# Minibinder design against Coprothermobacter GDP-mannose pyrophosphatase

Target sequence: MFKGKFLELELIQEKYEVVRRPAAVGALVYWCSQEKIVMVKHKRPAVNDWVWEIVAGIVEPGESLINAVEREVMEEVGLTVKSVVGLGSFYPTPGYSDEVIHLFYVEADNSKLNRNDTDEDLEPFALKIEDVWKLEHKDMKTLLSLYLSKAKGLLKNMNNG

Starting binder sequence: MIKKFDTLKEAKEYAKKNIPEYYVLSLGGILSPFFDEAYVFDSKKDMKKFAEEFEKEHGFYNN

Backbone model:
Amino acid sequence: MFKGKFLELELIQEKYEVVRRPAAVGALVYWCSQEKIVMVKHKRPAVNDWVWEIVAGIVEPGESLINAVEREVMEEVGLTVKSVVGLGSFYPTPGYSDEVIHLFYVEADNSKLNRNDTDEDLEPFALKIEDVWKLEHKDMKTLLSLYLSKAKGLLKNMNNG
Amino acid sequence: MIKKFDTLKEAKEYAKKNIPEYYVLSLGGILSPFFDEAYVFDSKKDMKKFAEEFEKEHGFYNN
């Protein structure tokens, strides 16, 4: 059994290896004044690769989902949230983890992007919606958020004219 | 002020035309991606209070 800062490994029923995780939020961010999606490119040690992702992070103890979304968007891309649309709640890997991620489409604004002083290997990029679809997507929550947002008519700039 | 709309599109159109500094929530999507009702607010405090009450009511608060 292992207890780390970000996960805990547990054996349940003397048989099942389970990773315990706090809840998380993910936010596909639309930067209103620039009419662009803001993505992050994140270096992930577990896969030793740079991954295109939406804004995401752990919900802190006692923190509401709406506050977690606002905090993560401000921390990672420096935008002020104006609209929040729920996309769904999902188990990323229920075969061995109890993690739940809550996905949102978020409209936000500011005069420019800012990283609010993080030492993480993560960088924000503002992209035209059409260019987001051309990225090499390996992150499931990101692609799911894109398709769910499209299904709700939120990414309408070019396909329906 | 809090105003409910059947769709997100209607909520955003109303907010842009009528409220200088507005906030919009459509949180039913956490329960099902097919829900589209939305709420418009003229204060961030009211928007966040509404969101927190929704989360408590549906068991999302304090995970």
């Amino acid at each position: 059994m292992f207890k780390g800062k970000f996960l805990e490994l547990e054996l349940i029923q003397e048989k099942y290896e389970v990773v315990r995780r706090p809840a998380a939020v993910g936010a596909l961010v639309y930067w209103c004044s620039q009419e662009k999606i803001v993505m992050v490119k994140h270096k992930r040690p577990a896969v030793n690769d740079w991954v295109w992702e939406i804004v995401a992070g752990i919900v802190e103890p006692g923190e509401s989902l709406i506050n977690a979304v606002e905090r993560e968007v401000m921390e990672e891309v420096g935008l002020t949230v104006k609209s929040v649309v729920g996309l769904g709640s999902f188990y990323p890997t229920p075969g061995y983890s109890d993690e739940v991620i809550h996905l949102f489409y978020v409209e936000a604004d500011n005069s420019k992007l800012n990283r609010n002083d993080t030492d993480e290997d993560l960088e924000p990029f503002a992209l035209k919606i059409e260019d987001v679809w051309k990225l090499e997507h390996k992150d499931m929550k990101t692609l799911l958020s894109l398709y769910l947002s499209k299904a709700k008519g939120l990414l309408k700039n070019m396909n329906n004219g | 002020m809090i105003k409910k709309f059947d769709t997100l599109k209607e909520a955003k159109e109303y907010a842009k035309k009528n409220i200088p500094e507005y906030y919009v929530l459509s949180l039913g999507g956490i329960l099902s991606p097919f829900f589209d009702e939305a709420y418009v607010f003229d204060s961030k405090k009211d928007m966040k209070k509404f969101a927190e009450e929704f989360e408590k009511e549906h068991g999302f608060y304090n995970n």

All structures and binding outcomes here were predicted by computation, and none was measured.

## The binder's helices and loops

Round 1 combined p.Asp36Glu with p.Ala51Gly and was predicted to be tolerated, with no real gain, so the starting design stayed. In the binder's second helix, Ala51 had rested against target Ile66, which glycine only grazed. Loop residue Asp36 had brushed target Lys152, while glutamate found no steady partner. Neither original contact seemed essential.

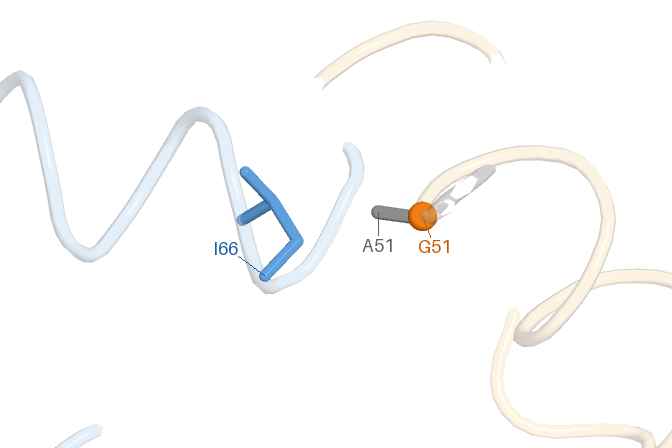
The p.Ala51Gly site beside target Ile66, with the old side chain in gray, the new one in orange and target residues in blue. Dashes in these pictures mark polar contacts in a single prediction; a bond that most other predictions lack is treated as absent in the text.

In round 2, p.Asn63Ala left the prediction about level and was not kept. Asn63, at the binder's C-terminus, had lain against target Ala23, whereas alanine just skimmed target Gly62. That end of the chain apparently contributed little.

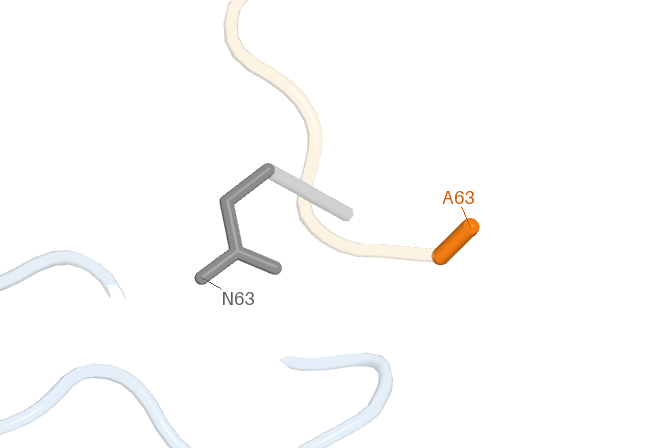
The p.Asn63Ala site, with the old binder laid onto the new pose and no target residue close enough to be drawn.

Round 3, p.Leu8Arg with p.Glu52Ala, ranked worse and was dropped. In the first helix, Arg8 kept leucine's packing on target Val85 and Leu154, adding a hydrogen bond to target Ser83 and a salt bridge to Glu107. In the second helix, Ala52 gave up glutamate's hydrogen bond to target Asn67 and most of its contact with Ser64. Either that loss or placing a charge against a nonpolar patch could have been responsible.

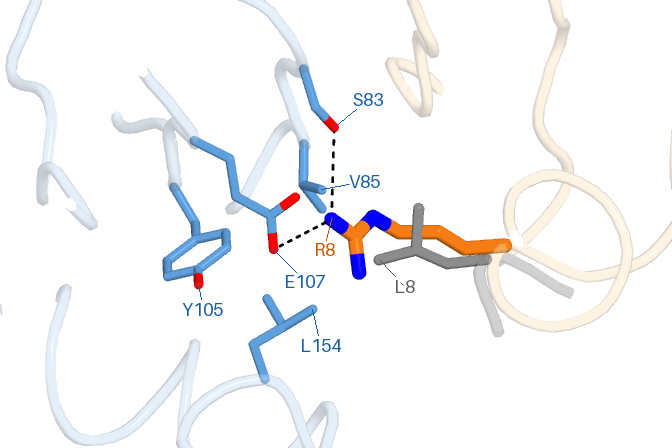
The p.Leu8Arg site with target Ser83, Val85, Tyr105, Glu107 and Leu154.

Round 4 paired p.Phe35Leu with p.Glu55Tyr, was predicted to be severely damaging, and was discarded. The backbone of loop residue Phe35 had hydrogen-bonded to target Lys152. Glu55, in the second helix, had lain against target Ser64 and Leu65 and hydrogen-bonded to the backbone of Leu65 and Ile66. The variant could not be placed reliably on the target, so its contacts could not be interpreted.

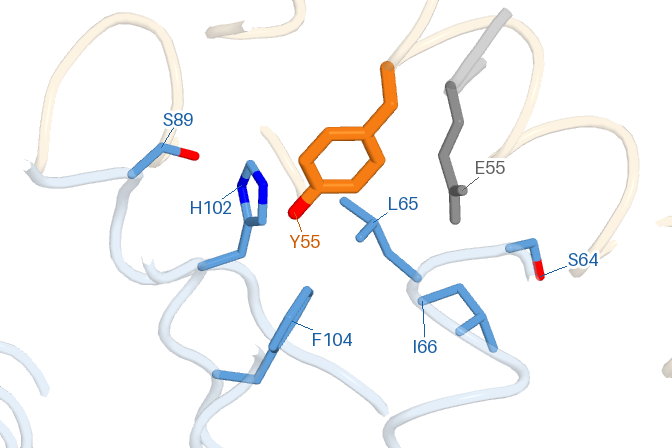
The p.Glu55Tyr site with target Ser64, Leu65, Ile66, Ser89, His102 and Phe104.

## The pairing strand and flanking helices

Round 5, p.Val24Asn with p.Asp36Trp, came out far behind in the prediction and was set aside. Position 24 lay in the binder strand that paired with the target's sheet. Asparagine preserved the backbone hydrogen bonds to target Lys82 and Val84 and leaned on Ser83, but neighboring binder Leu25 lost its packing on Val84. Trp36 settled against target Lys152. Asparagine favors strands less than valine does and may have weakened the pairing, although the bulky tryptophan could also have been at fault.

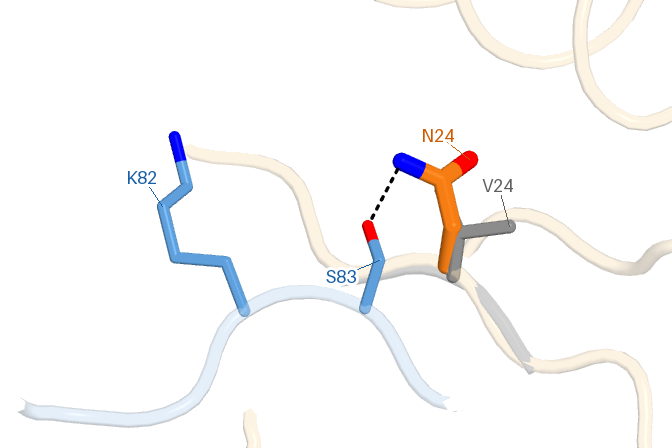
The p.Val24Asn site with target Lys82 and Ser83.

In round 6, p.Lys12Asn and p.Glu52Gln together ranked about the same as the starting design, which remained the best design so far. Asn12, in the first helix, lost lysine's salt bridge to target Glu107. Gln52 hydrogen-bonded to target Ser64 instead of Asn67. Neither original charge appeared indispensable, unless the two effects offset each other.

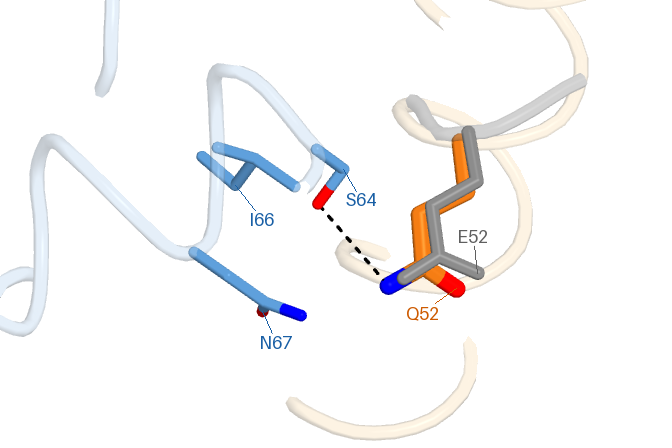
The p.Glu52Gln site with target Ser64, Ile66 and Asn67.

The lone replacement of round 7, p.Leu25Phe, was predicted to be damaging and was not retained. Leucine had packed against target Val84, but the ring hardly reached it, and binder Val24 lost its backbone bond to target Lys82. The larger, stiffer side chain probably fitted less well beside the paired strands.

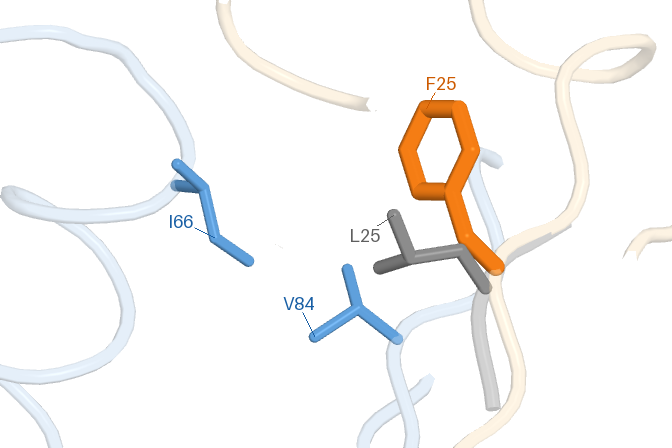
The p.Leu25Phe site with target Ile66 and Val84.

Round 8 introduced p.Lys12Arg, which came out ahead in the prediction and gave a new best design so far. Arginine kept the salt bridge to target Glu107 and also lay against Leu154. Nearby, the backbone of binder Val24 exchanged its bond to target Lys82 for one to Ser83. Since the bridge had seemed dispensable in round 6, the gain plausibly came from the extra packing of arginine's longer, flat-ended side chain.

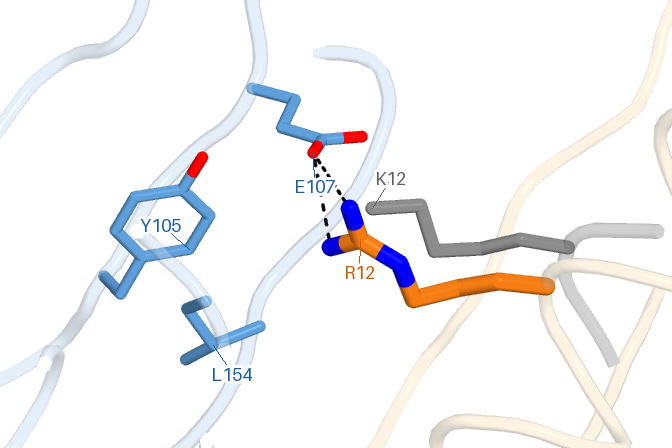
The p.Lys12Arg site with target Tyr105, Glu107 and Leu154.

With p.Glu55Trp, round 9 ranked worse, and glutamate stayed. Tryptophan still packed on target Leu65 but made no hydrogen bonds to the backbone of Leu65 and Ile66. Those residues begin a target helix, where free backbone NH groups suit a carboxylate. New packing by binder Leu27 and Ile30 apparently did not compensate, and binder Gly29 also lost its backbone bond to target Gly88.

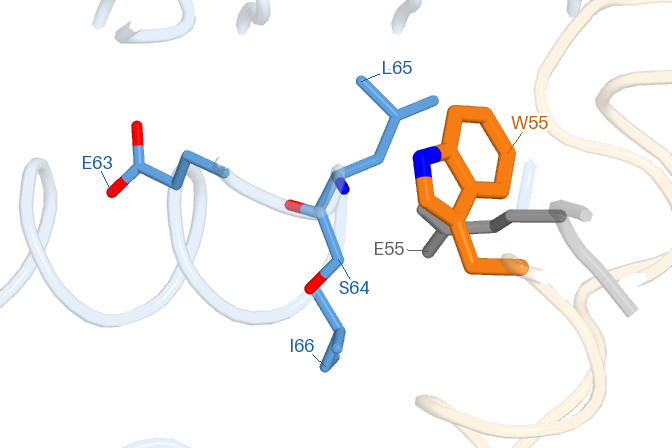
The p.Glu55Trp site with target Glu63, Ser64, Leu65 and Ile66.

## Along the target's sheet and neighboring helix

Round 10, p.Val24Ile with p.Ile30Leu, was predicted to be advantageous, and both replacements were carried forward. Ile24, branched and strand-favoring like valine, paired through its backbone with target Lys82 and Val84. In the following loop, Leu30 gave up a backbone bond to target Ser89 but extended its packing from Phe104 to Gly86 and Gly88. Glycines leave a sheet's surface open, and leucine may have covered it better. Binder Met47 also met target Ile66, while binder Gly29 and Pro33 lost backbone bonds. The credit could not be divided between the replacements.

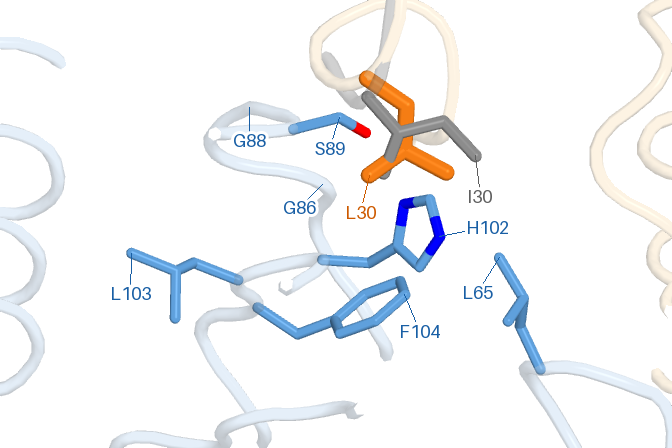
The p.Ile30Leu site with target Leu65, Gly86, Gly88, Ser89, His102, Leu103 and Phe104.

Round 11 brought p.Glu52His and p.Asn62Tyr, which were predicted to be tolerated without improvement and were not adopted. His52 hydrogen-bonded to target Ser64 in place of Asn67. Near the binder's C-terminus, Asn62 had only brushed target Gly62. Tyrosine formed a backbone bond with that residue, packed on target Ala23, Leu65, Val100 and His102, and hydrogen-bonded to His102. Why this broader contact brought no gain was unclear.

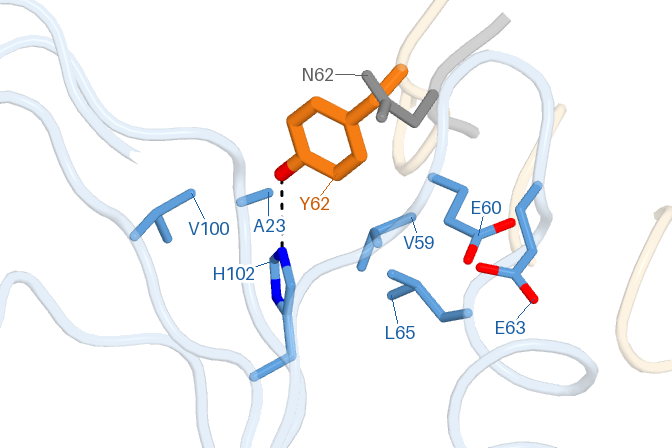
The p.Asn62Tyr site with target Ala23, Val59, Glu60, Glu63, Leu65, Val100 and His102.

In round 12, p.Ser26Gln fell behind the best design so far in the prediction and was dropped. Like serine, glutamine at this strand position made backbone bonds to target Val84 and Gly86 and packed on Val85. Farther away, binder Lys44 lost a hydrogen bond to the backbone of target Val81. These nearly unchanged contacts offered no clear explanation.

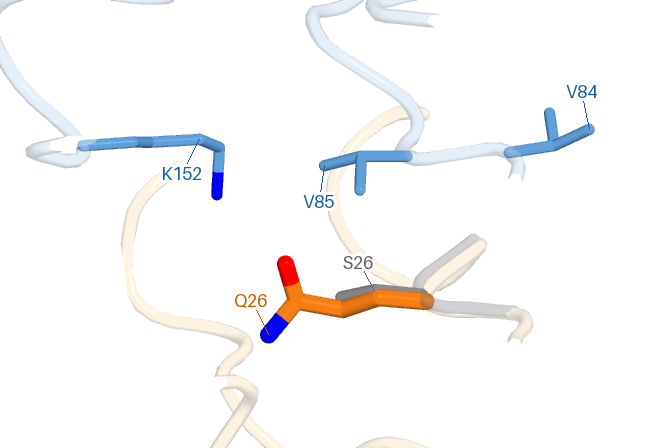
The p.Ser26Gln site with target Val84, Val85 and Lys152.

Round 13, p.Tyr22Phe with p.Phe60Ser, ranked much worse and was not kept. Loop position 22 only grazed target Lys82 with either ring. Phe60, in the C-terminal loop, had covered target Leu65 and His102, whereas serine made no lasting contact and binder Tyr61 moved against those residues. Losing the nonpolar side chain at 60 was the likelier cause, though it was not tested alone.

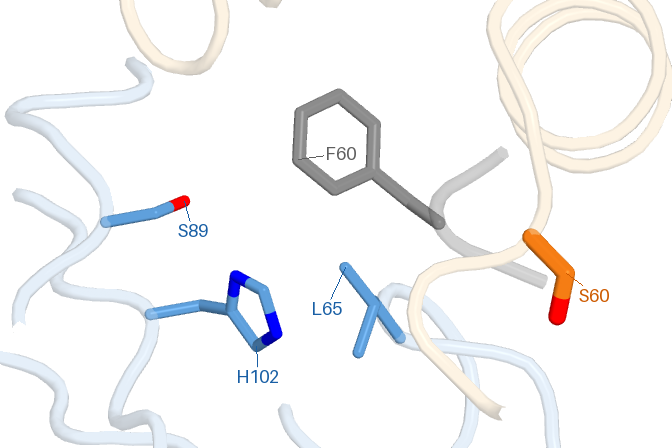
The p.Phe60Ser site with target Leu65, Ser89 and His102.

The pairing of p.Leu30Phe and p.Glu55Lys in round 14 was predicted to be strongly damaging, and both were discarded. Phe30 retained leucine's contacts and also reached target His102. Lys55 scarcely met target Leu65 and lost the hydrogen bonds to the helix backbone, where a positive charge would be poorly suited. Binder Met47 and Lys48 also lost contacts along that helix. This pointed toward position 55, without clearing the ring at 30.

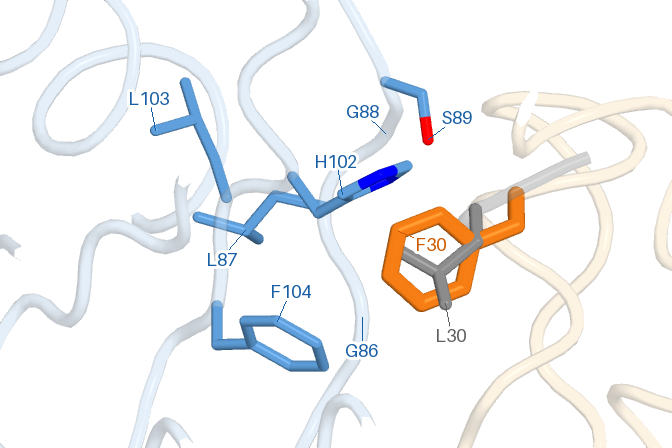
The p.Leu30Phe site with target Gly86, Leu87, Gly88, Ser89, His102, Leu103 and Phe104.

Round 15 tested p.Glu55Asn alone; it came out far behind in the prediction and was set aside. Asparagine touched target Ser64 but made no bonds to the backbone of Leu65 and Ile66, and binder Lys44, Met47 and Glu52 each lost contacts. Polarity alone seemed insufficient: the site probably needed glutamate's reach, its charge, or both.

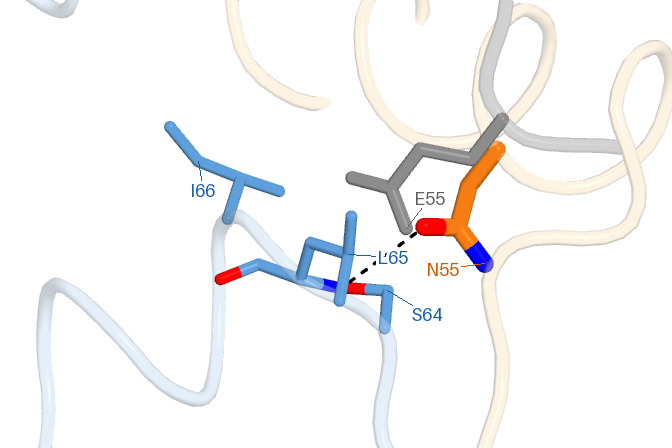
The p.Glu55Asn site with target Ser64, Leu65 and Ile66.

In round 16, p.Ser26Pro ranked far worse, with no dependable binding pose, and serine stayed. Its backbone had paired with target Val84 and Gly86. Proline has no backbone NH to donate and restricts the chain's shape, so it probably disrupted the strand pairing.

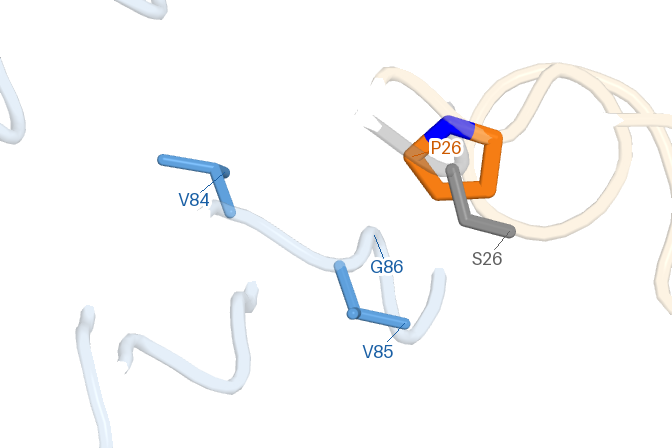
The p.Ser26Pro site with target Val84, Val85 and Gly86.

## The binder's loops and helix faces

Round 17, p.Gly29Leu with p.Asn62Thr, was predicted to be very damaging and went no further. Loop residue Gly29 had skimmed target Gly86, Leu87 and Gly88. Leucine pressed against target Gly86 and Lys152, while binder Phe35 lost its backbone bond to Lys152 and binder Lys44 and Met47 also lost contacts. Thr62 had no steady partner. The loop may have needed glycine's small size or flexibility, but the two replacements were not separated.

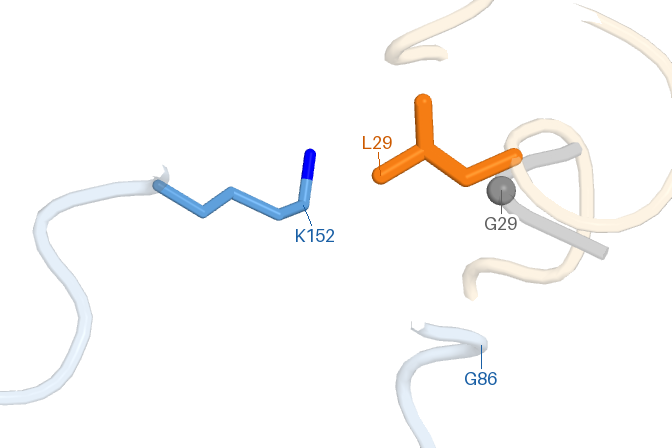
The p.Gly29Leu site with target Gly86 and Lys152.

For round 18, p.Leu8Phe and p.Phe60Leu together ranked better and entered the best design so far. Phe8 kept the packing on target Val85 and Leu154 and spread onto Ser83, Tyr105 and Glu107. Leu60 touched target Leu65 and His102 only lightly but, unlike the earlier serine, remained nonpolar. Broader coverage by an uncharged ring at 8 was a plausible source of the gain, though neither replacement was tried alone.

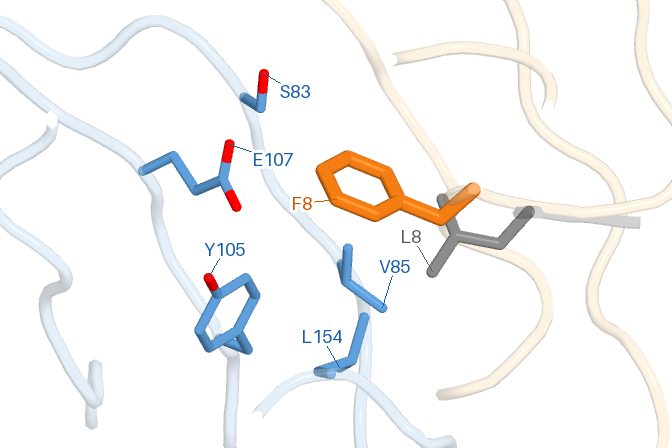
The p.Leu8Phe site with target Ser83, Val85, Tyr105, Glu107 and Leu154.

Round 19, p.Asp36Val with p.Met47Ala, came out roughly level in the prediction and was not adopted. Valine lost the salt bridge that Asp36 had by then formed with target Lys152, and alanine in the second helix lost methionine's packing on target Ile66. Binder Lys44 also lost its bridge to target Glu70, but binder Tyr22 and Tyr23 gained hydrogen bonds to target Lys82 and Glu70, respectively, which may have compensated.

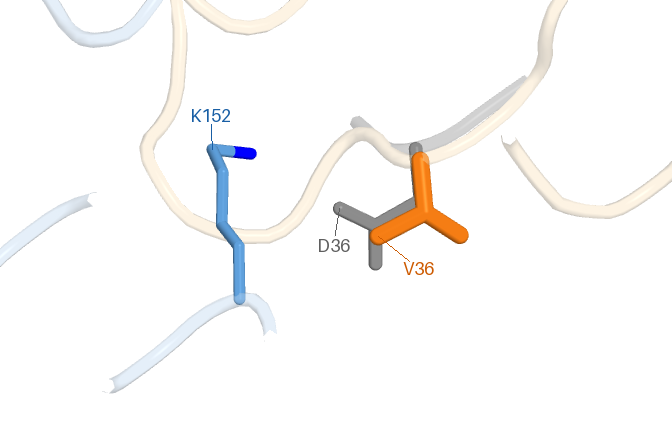
The p.Asp36Val site beside target Lys152.

## What the predictions favored at this interface

The best design overall came from round 18 and carried p.Leu8Phe, p.Lys12Arg, p.Val24Ile, p.Ile30Leu and p.Phe60Leu. It ranked far better than the starting design, with a confidently predicted interface.

Final binder sequence: MIKKFDTFKEAREYAKKNIPEYYILSLGGLLSPFFDEAYVFDSKKDMKKFAEEFEKEHGLYNN

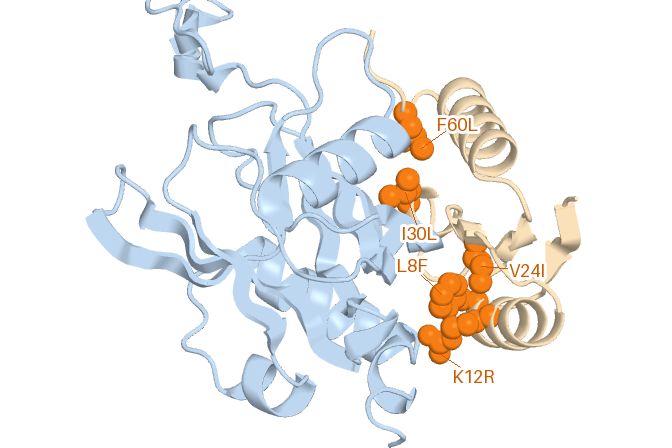
The final complex, with the target in pale blue, the binder in pale orange and side chains that differ from the start as orange spheres.

The predictions favored a binder strand paired with target Lys82, Val84 and Gly86, with a branched nonpolar residue at binder position 24, leucine at 25 and serine at 26. Around it, they favored Phe8 over target Val85, Tyr105 and Leu154, Arg12 beside target Glu107, and Leu30 over target Gly86, Gly88 and Phe104. The evidence for Phe8, Ile24 and Leu30 came from paired replacements.

At the target's helix, the clearest preference was for binder Glu55 bonding to the backbone of Leu65 and Ile66, since every variant that replaced it fell behind. Binder Lys44 and Lys48 supplied salt bridges to target Glu70, although neither was varied. Positions 36, 47, 51, 52 and 63 each accepted some change, and added contact from position 62 brought no predicted benefit.

The predictions argued against replacing Glu55, putting phenylalanine at 25, or putting glutamine or proline at 26. More tentatively, because each came with a second replacement, they disfavored arginine at 8, asparagine at 24, leucine at 29 and serine in place of a nonpolar side chain at 60.